# Fitting a minibinder to integration host factor subunit alpha

A surface crowded with arginine and lysine poses an awkward chemical problem. Those long, flexible side chains are comfortable in water, as are the acids that might pair with them, so a binder must make up for the water it displaces. This site, on integration host factor subunit alpha from Bacillota, scatters such charges among a few nonpolar residues on strands and loops.

Target sequence: MNKADLIEAVAAKAEVSRRDAEAVVESALAIIEESLIAGEIVKLSGFGNFEKKVRAARVGTNPADRSKIEIPERKTVVFKPSKTLKEKLQ

Starting minibinder, 92 residues: GFPGETPEQRRLRLRYLREIRDIRRDAERELERAKERIERRGDDPDALQALEDEAYDFYFIIDIATPDVEKGNFPAMNNLREMFDEYVRAIQ

The two are predicted to dock like this:
């Protein structure tokens, strides 16, 4: 399922136009993105949490000469399913 | 190329750059296999993230090694191969 498929399914399920479903879905995704960029946790009750993770810079080995190099800080996003969702998957 | 490169050195450089590309592809493939193993055991987001972190570190190392090989530092390839083997073991 891609974004276009989700929009069509939302339009059908909510009984709204595709245009209105697209506007709502895109706004929801944009707000989630903005919140994560700001470092906020997005908690969607009954579904799960989206969370920005930051891994600190650490020491690596340069293959050229075995000298120490810094592997830079990395920012990612993790999704953690709610208990409710995990139970439904059983 | 680099200044003073012989035809033999050029052939080795091109061969090693192809090998680096193959190592990256193999590292990506090993990561996907490791993720599939975790998913079969009951999908753990923290374990999946740990695999992604190991892969990121190794991809960064590949990116460091590539310019050195382009400049004719061919001994870097032996260390890179060893580091690839260590990466594969770490994500199993």
């Amino acid at each position: 399922m891609n974004k276009a498929d989700l929009i069509e399914a939302v339009a059908a399920k909510a009984e709204v136009s595709r245009r209105d479903a697209e506007a709502v879905v895109e706004s929801a995704l944009a707000i989630i993105e903005e919140s994560l960029i700001a470092g906020e946790i997005v908690k969607l009750s009954g579904f799960g949490n989206f969370e920005k993770k930051v891994r600190a810079a650490r020491v690596g080995t340069n293959p050229a000469d075995r000298s120490k190099i810094e592997i830079p800080e990395r920012k990612t996003v993790v999704f953690k399913p709610s208990k409710t969702l995990k139970e439904k998957l059983q | 190329g680099f200044p003073g490169e012989t035809p033999e050195q050029r052939r080795l450089r091109l061969r090693y750059l192809r090998e680096i590309r193959d190592i990256r592809r193999d590292a990506e493939r090993e990561l996907e296999r490791a993720k599939e193993r975790i998913e079969r055991r009951g999908d753990d987001p923290d374990a999946l993230q740990a695999l992604e972190d190991e892969a990121y570190d190794f991809y960064f190392i590949i990116d460091i090694a590539t310019p050195d090989v382009e400049k004719g530092n061919f001994p870097a390839m032996n260390n890179l191969r060893e580091m690839f083997d260590e990466y594969v073991r770490a994500i199993q």

Every structure and binding outcome here was computed, and none was measured at the bench. Each round made substitutions in the template, the best design up to that point.

## Round 1: F60I

The binder's F60, in helix 2, lay against the target's I71 and P72. With F60I, the template was predicted to remain the better binder. The variant had no reliable pose, but a smaller, branched isoleucine probably covered this nonpolar patch less well than a flat ring.

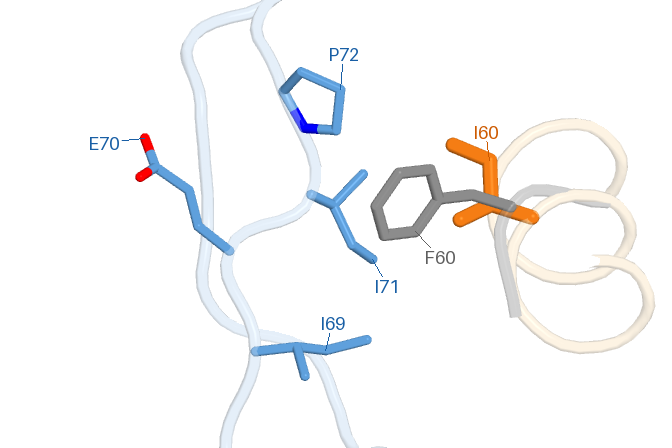
F60I beside target I69, E70, I71 and P72, with the old side chain gray, the new one orange and target residues blue. Dashes in these pictures mark polar contacts in a single prediction; some don't hold up in repeat predictions, and the text doesn't count them.

## Round 2: D68W

D68, in binder helix 2, touched target A64. The D68W variant was expected to bind about as avidly as the template, which stayed. Tryptophan also touched A64, and binder I64 picked up target P63, but the extra bulk apparently bought little.

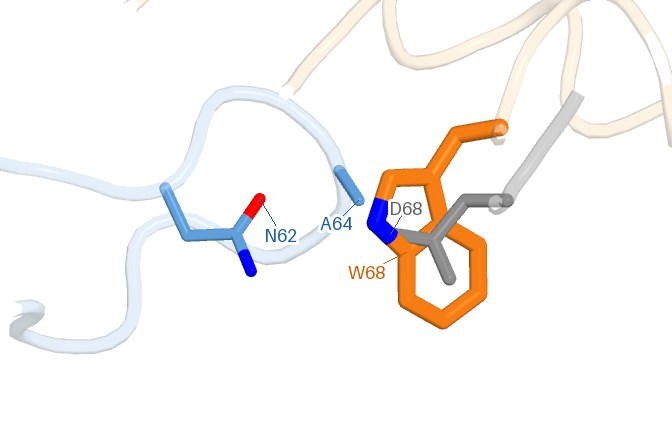
D68W with target N62 and A64.

## Round 3: E52D, D57N, I64Q

In helix 2, E52 made a salt bridge and a backbone hydrogen bond with target R74, D57 paired with target R55 and R58 and touched I71, and I64 rested on target I69. The prediction was weaker binding, with no dependable pose. Shortening one acid, neutralizing another and making a nonpolar contact polar could each have hurt.

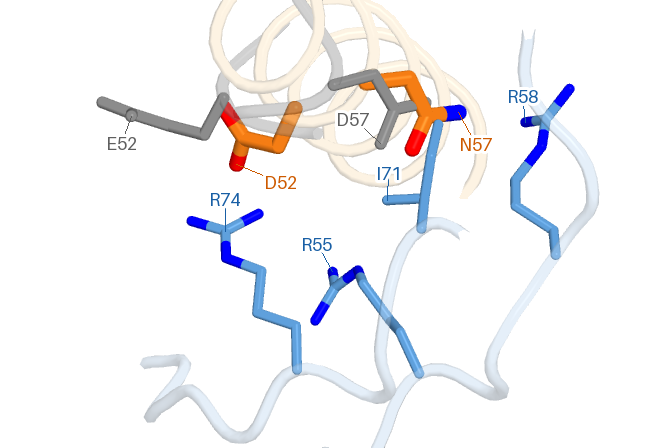
D57N and E52D with target R55, R58, I71 and R74.

## Round 4: N79Y

N79, in helix 3, nestled against target P63 and R66, hydrogen-bonding to R66 and to the backbone of P63. The computed effect of N79Y was unfavorable, and the pose became uncertain. Tyrosine was probably too large to reproduce the small amide's bonds.

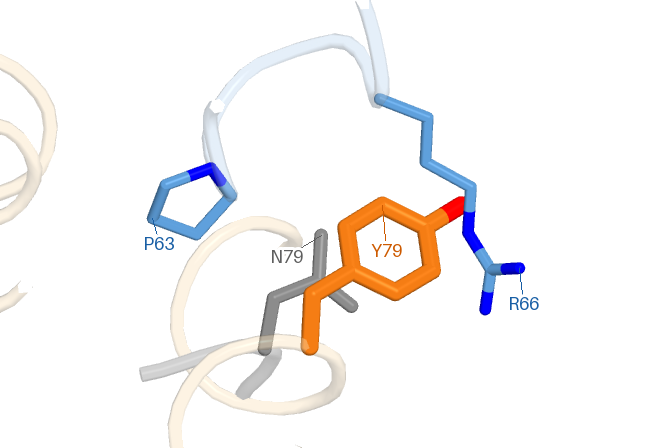
N79Y with target P63 and R66.

## Round 5: E52Q

This substitution removed the charge from binder E52, a partner of target R74. The variant was predicted to match the template and was not adopted. Q52 kept no stable contact with the target, suggesting that this salt bridge was dispensable.

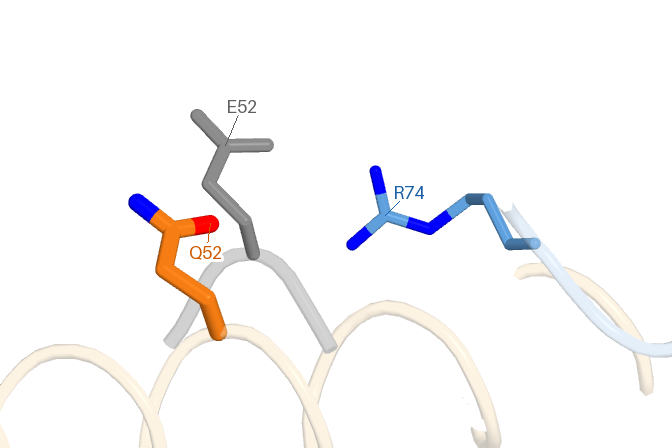
E52Q with target R74.

## Round 6: D53Y, Y56D, I61E

Along helix 2, D53 touched target R55, with a backbone hydrogen bond, and paired with R74. Y56 leaned on target R74, and I61 on target P63. The variant was expected to bind far less avidly than the template. No trustworthy pose emerged, though crowding at binder position 53 or a charge facing the target's proline might have contributed.

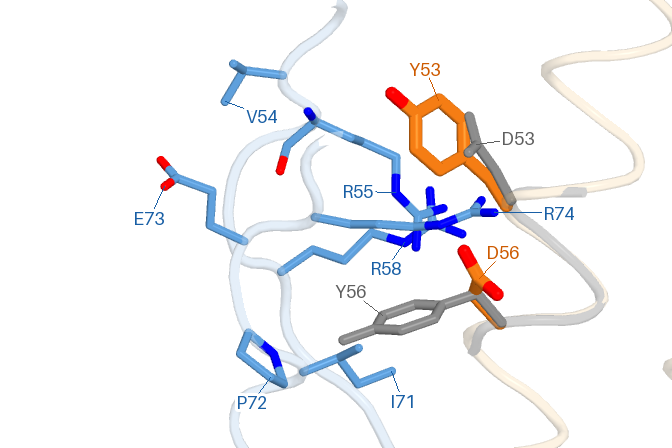
D53Y and Y56D, overlaid on the template's pose, with target R55, R58 and R74 among the residues drawn.

## Round 7: L48I, L51V, N78R

L48 and L51 in helix 2 and N78 in helix 3 had no lasting target contacts. Predicted binding came out about the same, so the template stayed. I48 and V51 remained off the interface, while R78 approached the like charge of target R66 with no evident net cost.

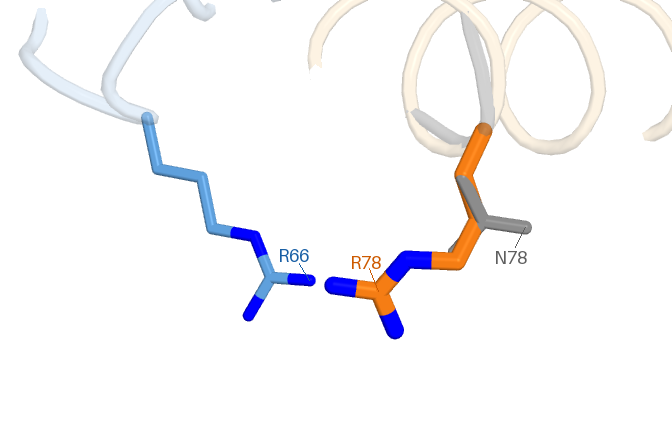
N78R with target R66, the old binder overlaid on the new pose.

## Round 8: Y56L

Leucine replaced binder Y56, whose ring rested on target R74. The modelled effect was neutral, leaving the template unchanged. L56 still lay against R74, although binder D53 lost its salt bridge to that arginine. The aromatic ring seemed unnecessary.

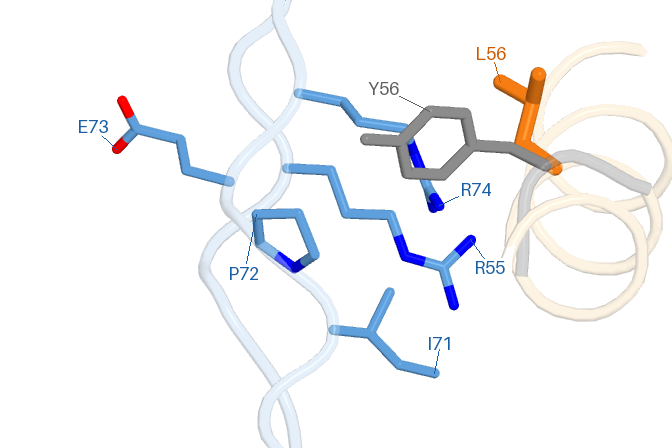
Y56L with target R55, I71, P72, E73 and R74.

## Round 9: D57E, I61E, A76G

Binder D57 paired with target R55 and R58, I61 covered target P63, and A76, in a binder loop, grazed target P63 and A64. The template was predicted to be much the better binder, and the variant could not be placed with confidence. As in round 6, a glutamate facing the proline was a suspect, but the longer acid at 57 or a looser loop could also have mattered.

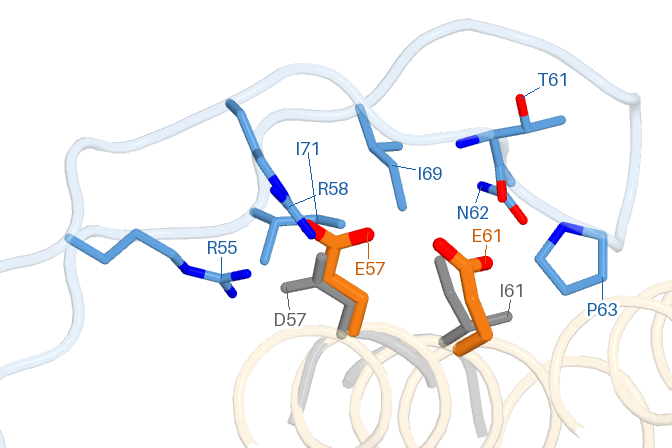
D57E and I61E, overlaid on the template's pose, with target R55, R58 and P63 among the residues drawn.

## Round 10: Y56Q

Glutamine replaced binder Y56, the neighbor of target R74. The variant was expected to bind more avidly and became the template. Q56 still touched R74, whose salt bridge moved from binder D53 to D57. Leucine had lost the old bridge without gaining the new one, so the slim, polar glutamine may have helped R74 reach D57.

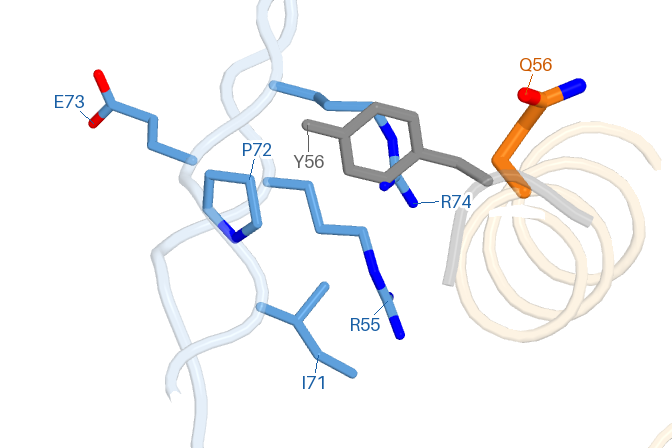
Y56Q with target R55, I71, P72, E73 and R74.

## Round 11: D53L, D57N, A76D

Binder D53 now paired with target R55, and D57 with target R55, R58 and R74, while A76 brushed the target's P63 and A64. Here the prediction was far weaker binding, without a credible pose. Removing two acids from an arginine cluster was a plausible cause, though A76D could have contributed.

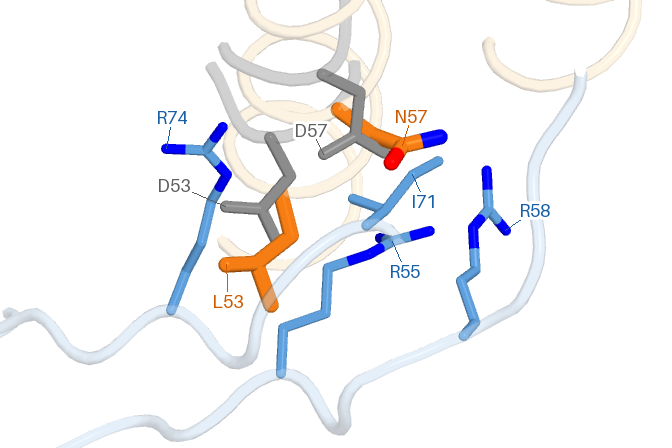
D57N and D53L with target R55, R58, I71 and R74.

## Round 12: A90R

A90, in helix 3, made no persistent contact with the target. The computed effect of A90R was neutral, and it was not kept. The arginine found no steady partner either, which probably explained the indifference.

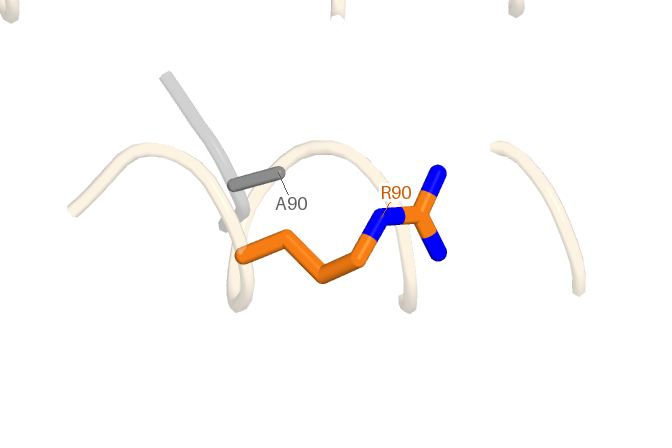
A90R, with no target residue near enough to be drawn.

## Round 13: Q49N, D53G, A90R

In helix 2, Q49 touched target V78 and D53 paired with target R55, while A90 sat clear of the target. Together, the substitutions were predicted to outperform the template, and all three were carried forward.

N49 kept the V78 contact and added a hydrogen bond to target T76. G53 only skimmed target R55 and R74, but binder E54 now paired with R55, and binder D46 with target K53. Smaller side chains may have let the helix settle differently, though neither was tested alone. R90 ended up near the like charge of target R58.

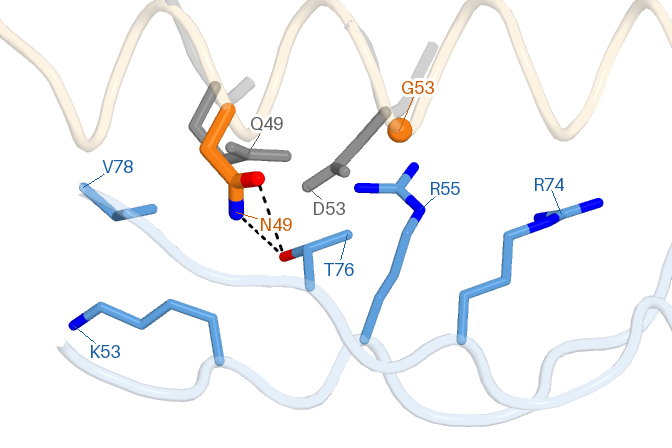
Q49N and D53G with target K53, R55, R74, T76 and V78.

## Round 14: N49Q, Q56M, N73D

Binder N49 engaged target T76 and V78, Q56 touched target R74 and made a backbone hydrogen bond with it, and loop residue N73 bonded to the backbone of target A64. The variant was expected to bind far less avidly than the template.

All three hydrogen bonds vanished. Q49 merely grazed target K53, M56 still touched R74, and D73 had no stable contact. Binder P45 and D46 also let go of target K80, and D46 of K53. These losses apparently outweighed new bonds from binder G53 to target R55 and from binder E86 to target R66.

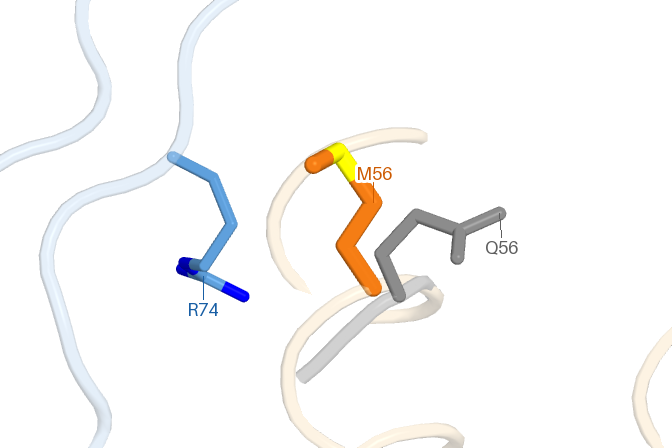
Q56M with target R74.

## Round 15: A55L, M77L, M83T

A55 in helix 2 and M77 in helix 3 had no steady target contacts, whereas M83, also in helix 3, lay on target T61 and P63. Predicted binding improved, and this variant became the template.

Neither leucine engaged the target, and T83 only brushed P63. However, binder A50 gained a backbone hydrogen bond with target R55, binder I61 reached target I71, and binder I64 reached target N62. Repacking within the binder may have improved the fit, but no single substitution could be credited.

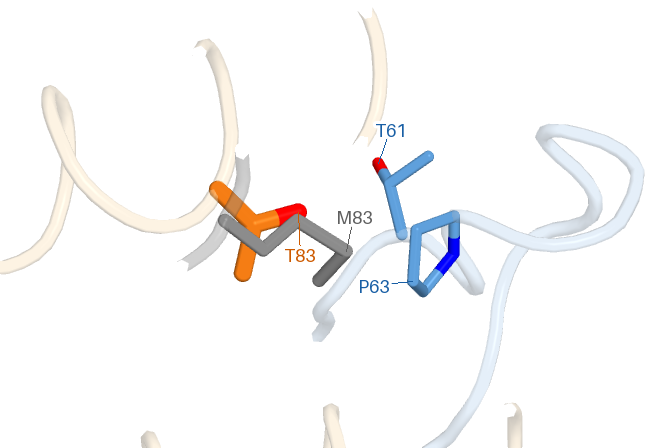
M83T with target T61 and P63.

## Round 16: Q9D, E39R, L51V

Q9 and E39 in helix 1 and L51 in helix 2 all lacked regular target contacts. The modelled effect was neutral, and the template stayed. The replacements remained off the interface too, presumably leaving it undisturbed.

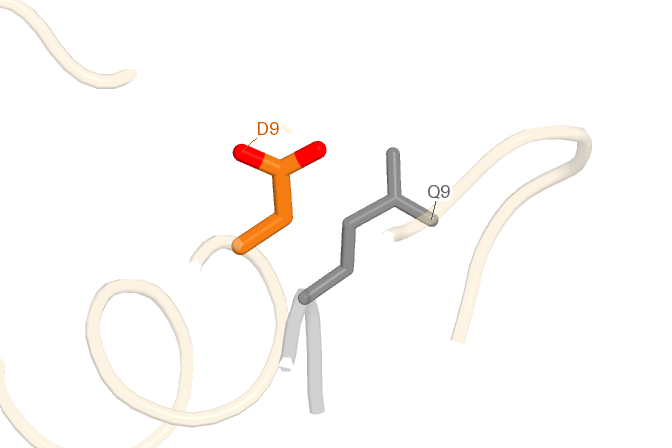
Q9D, the old binder overlaid on the new pose, with no target residue near enough to be drawn.

## What this target wants

The best design came from round 15 and carried Q49N, D53G, A55L, Y56Q, M77L, M83T and A90R. It was predicted to bind far better than the starting design, with a confidently modelled interface.

Final sequence: GFPGETPEQRRLRLRYLREIRDIRRDAERELERAKERIERRGDDPDALNALEGELQDFYFIIDIATPDVEKGNFPALNNLRETFDEYVRRIQ

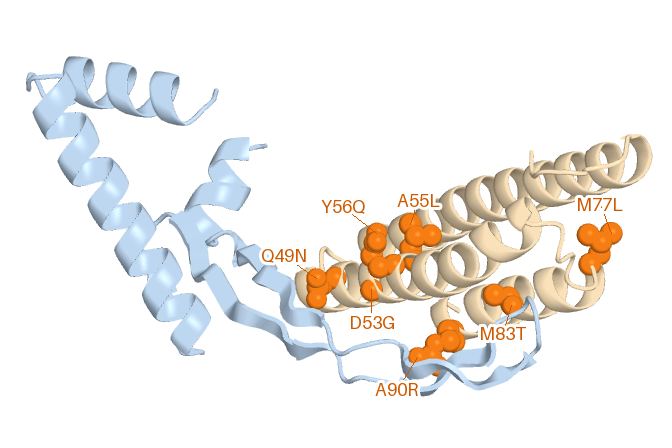
The final complex, with the target pale blue, the binder pale orange and side chains that differ from the start as orange spheres.

The predictions favored well-placed acids on the binder: D57 among target R55, R58 and R74, E54 beside R55, D46 at K53 and K80, and E82 at R66. Not every acid counted, since those at binder positions 52 and 53 could be spared.

Nonpolar binder residues covered the target's uncharged patch, with F60 on I71 and P72, I61 on P63 and I71, and I64 on I69. Amides suited three other binder positions: N49 at target T76, Q56 beside target R74, and N79 at the backbone of target P63.

The clearest things to avoid were trading the binder's F60 ring for isoleucine and enlarging N79 to tyrosine. Altering D57, putting a charge at 61 or adding bulk at 53 also accompanied weaker predicted binding, though only in combination with other substitutions.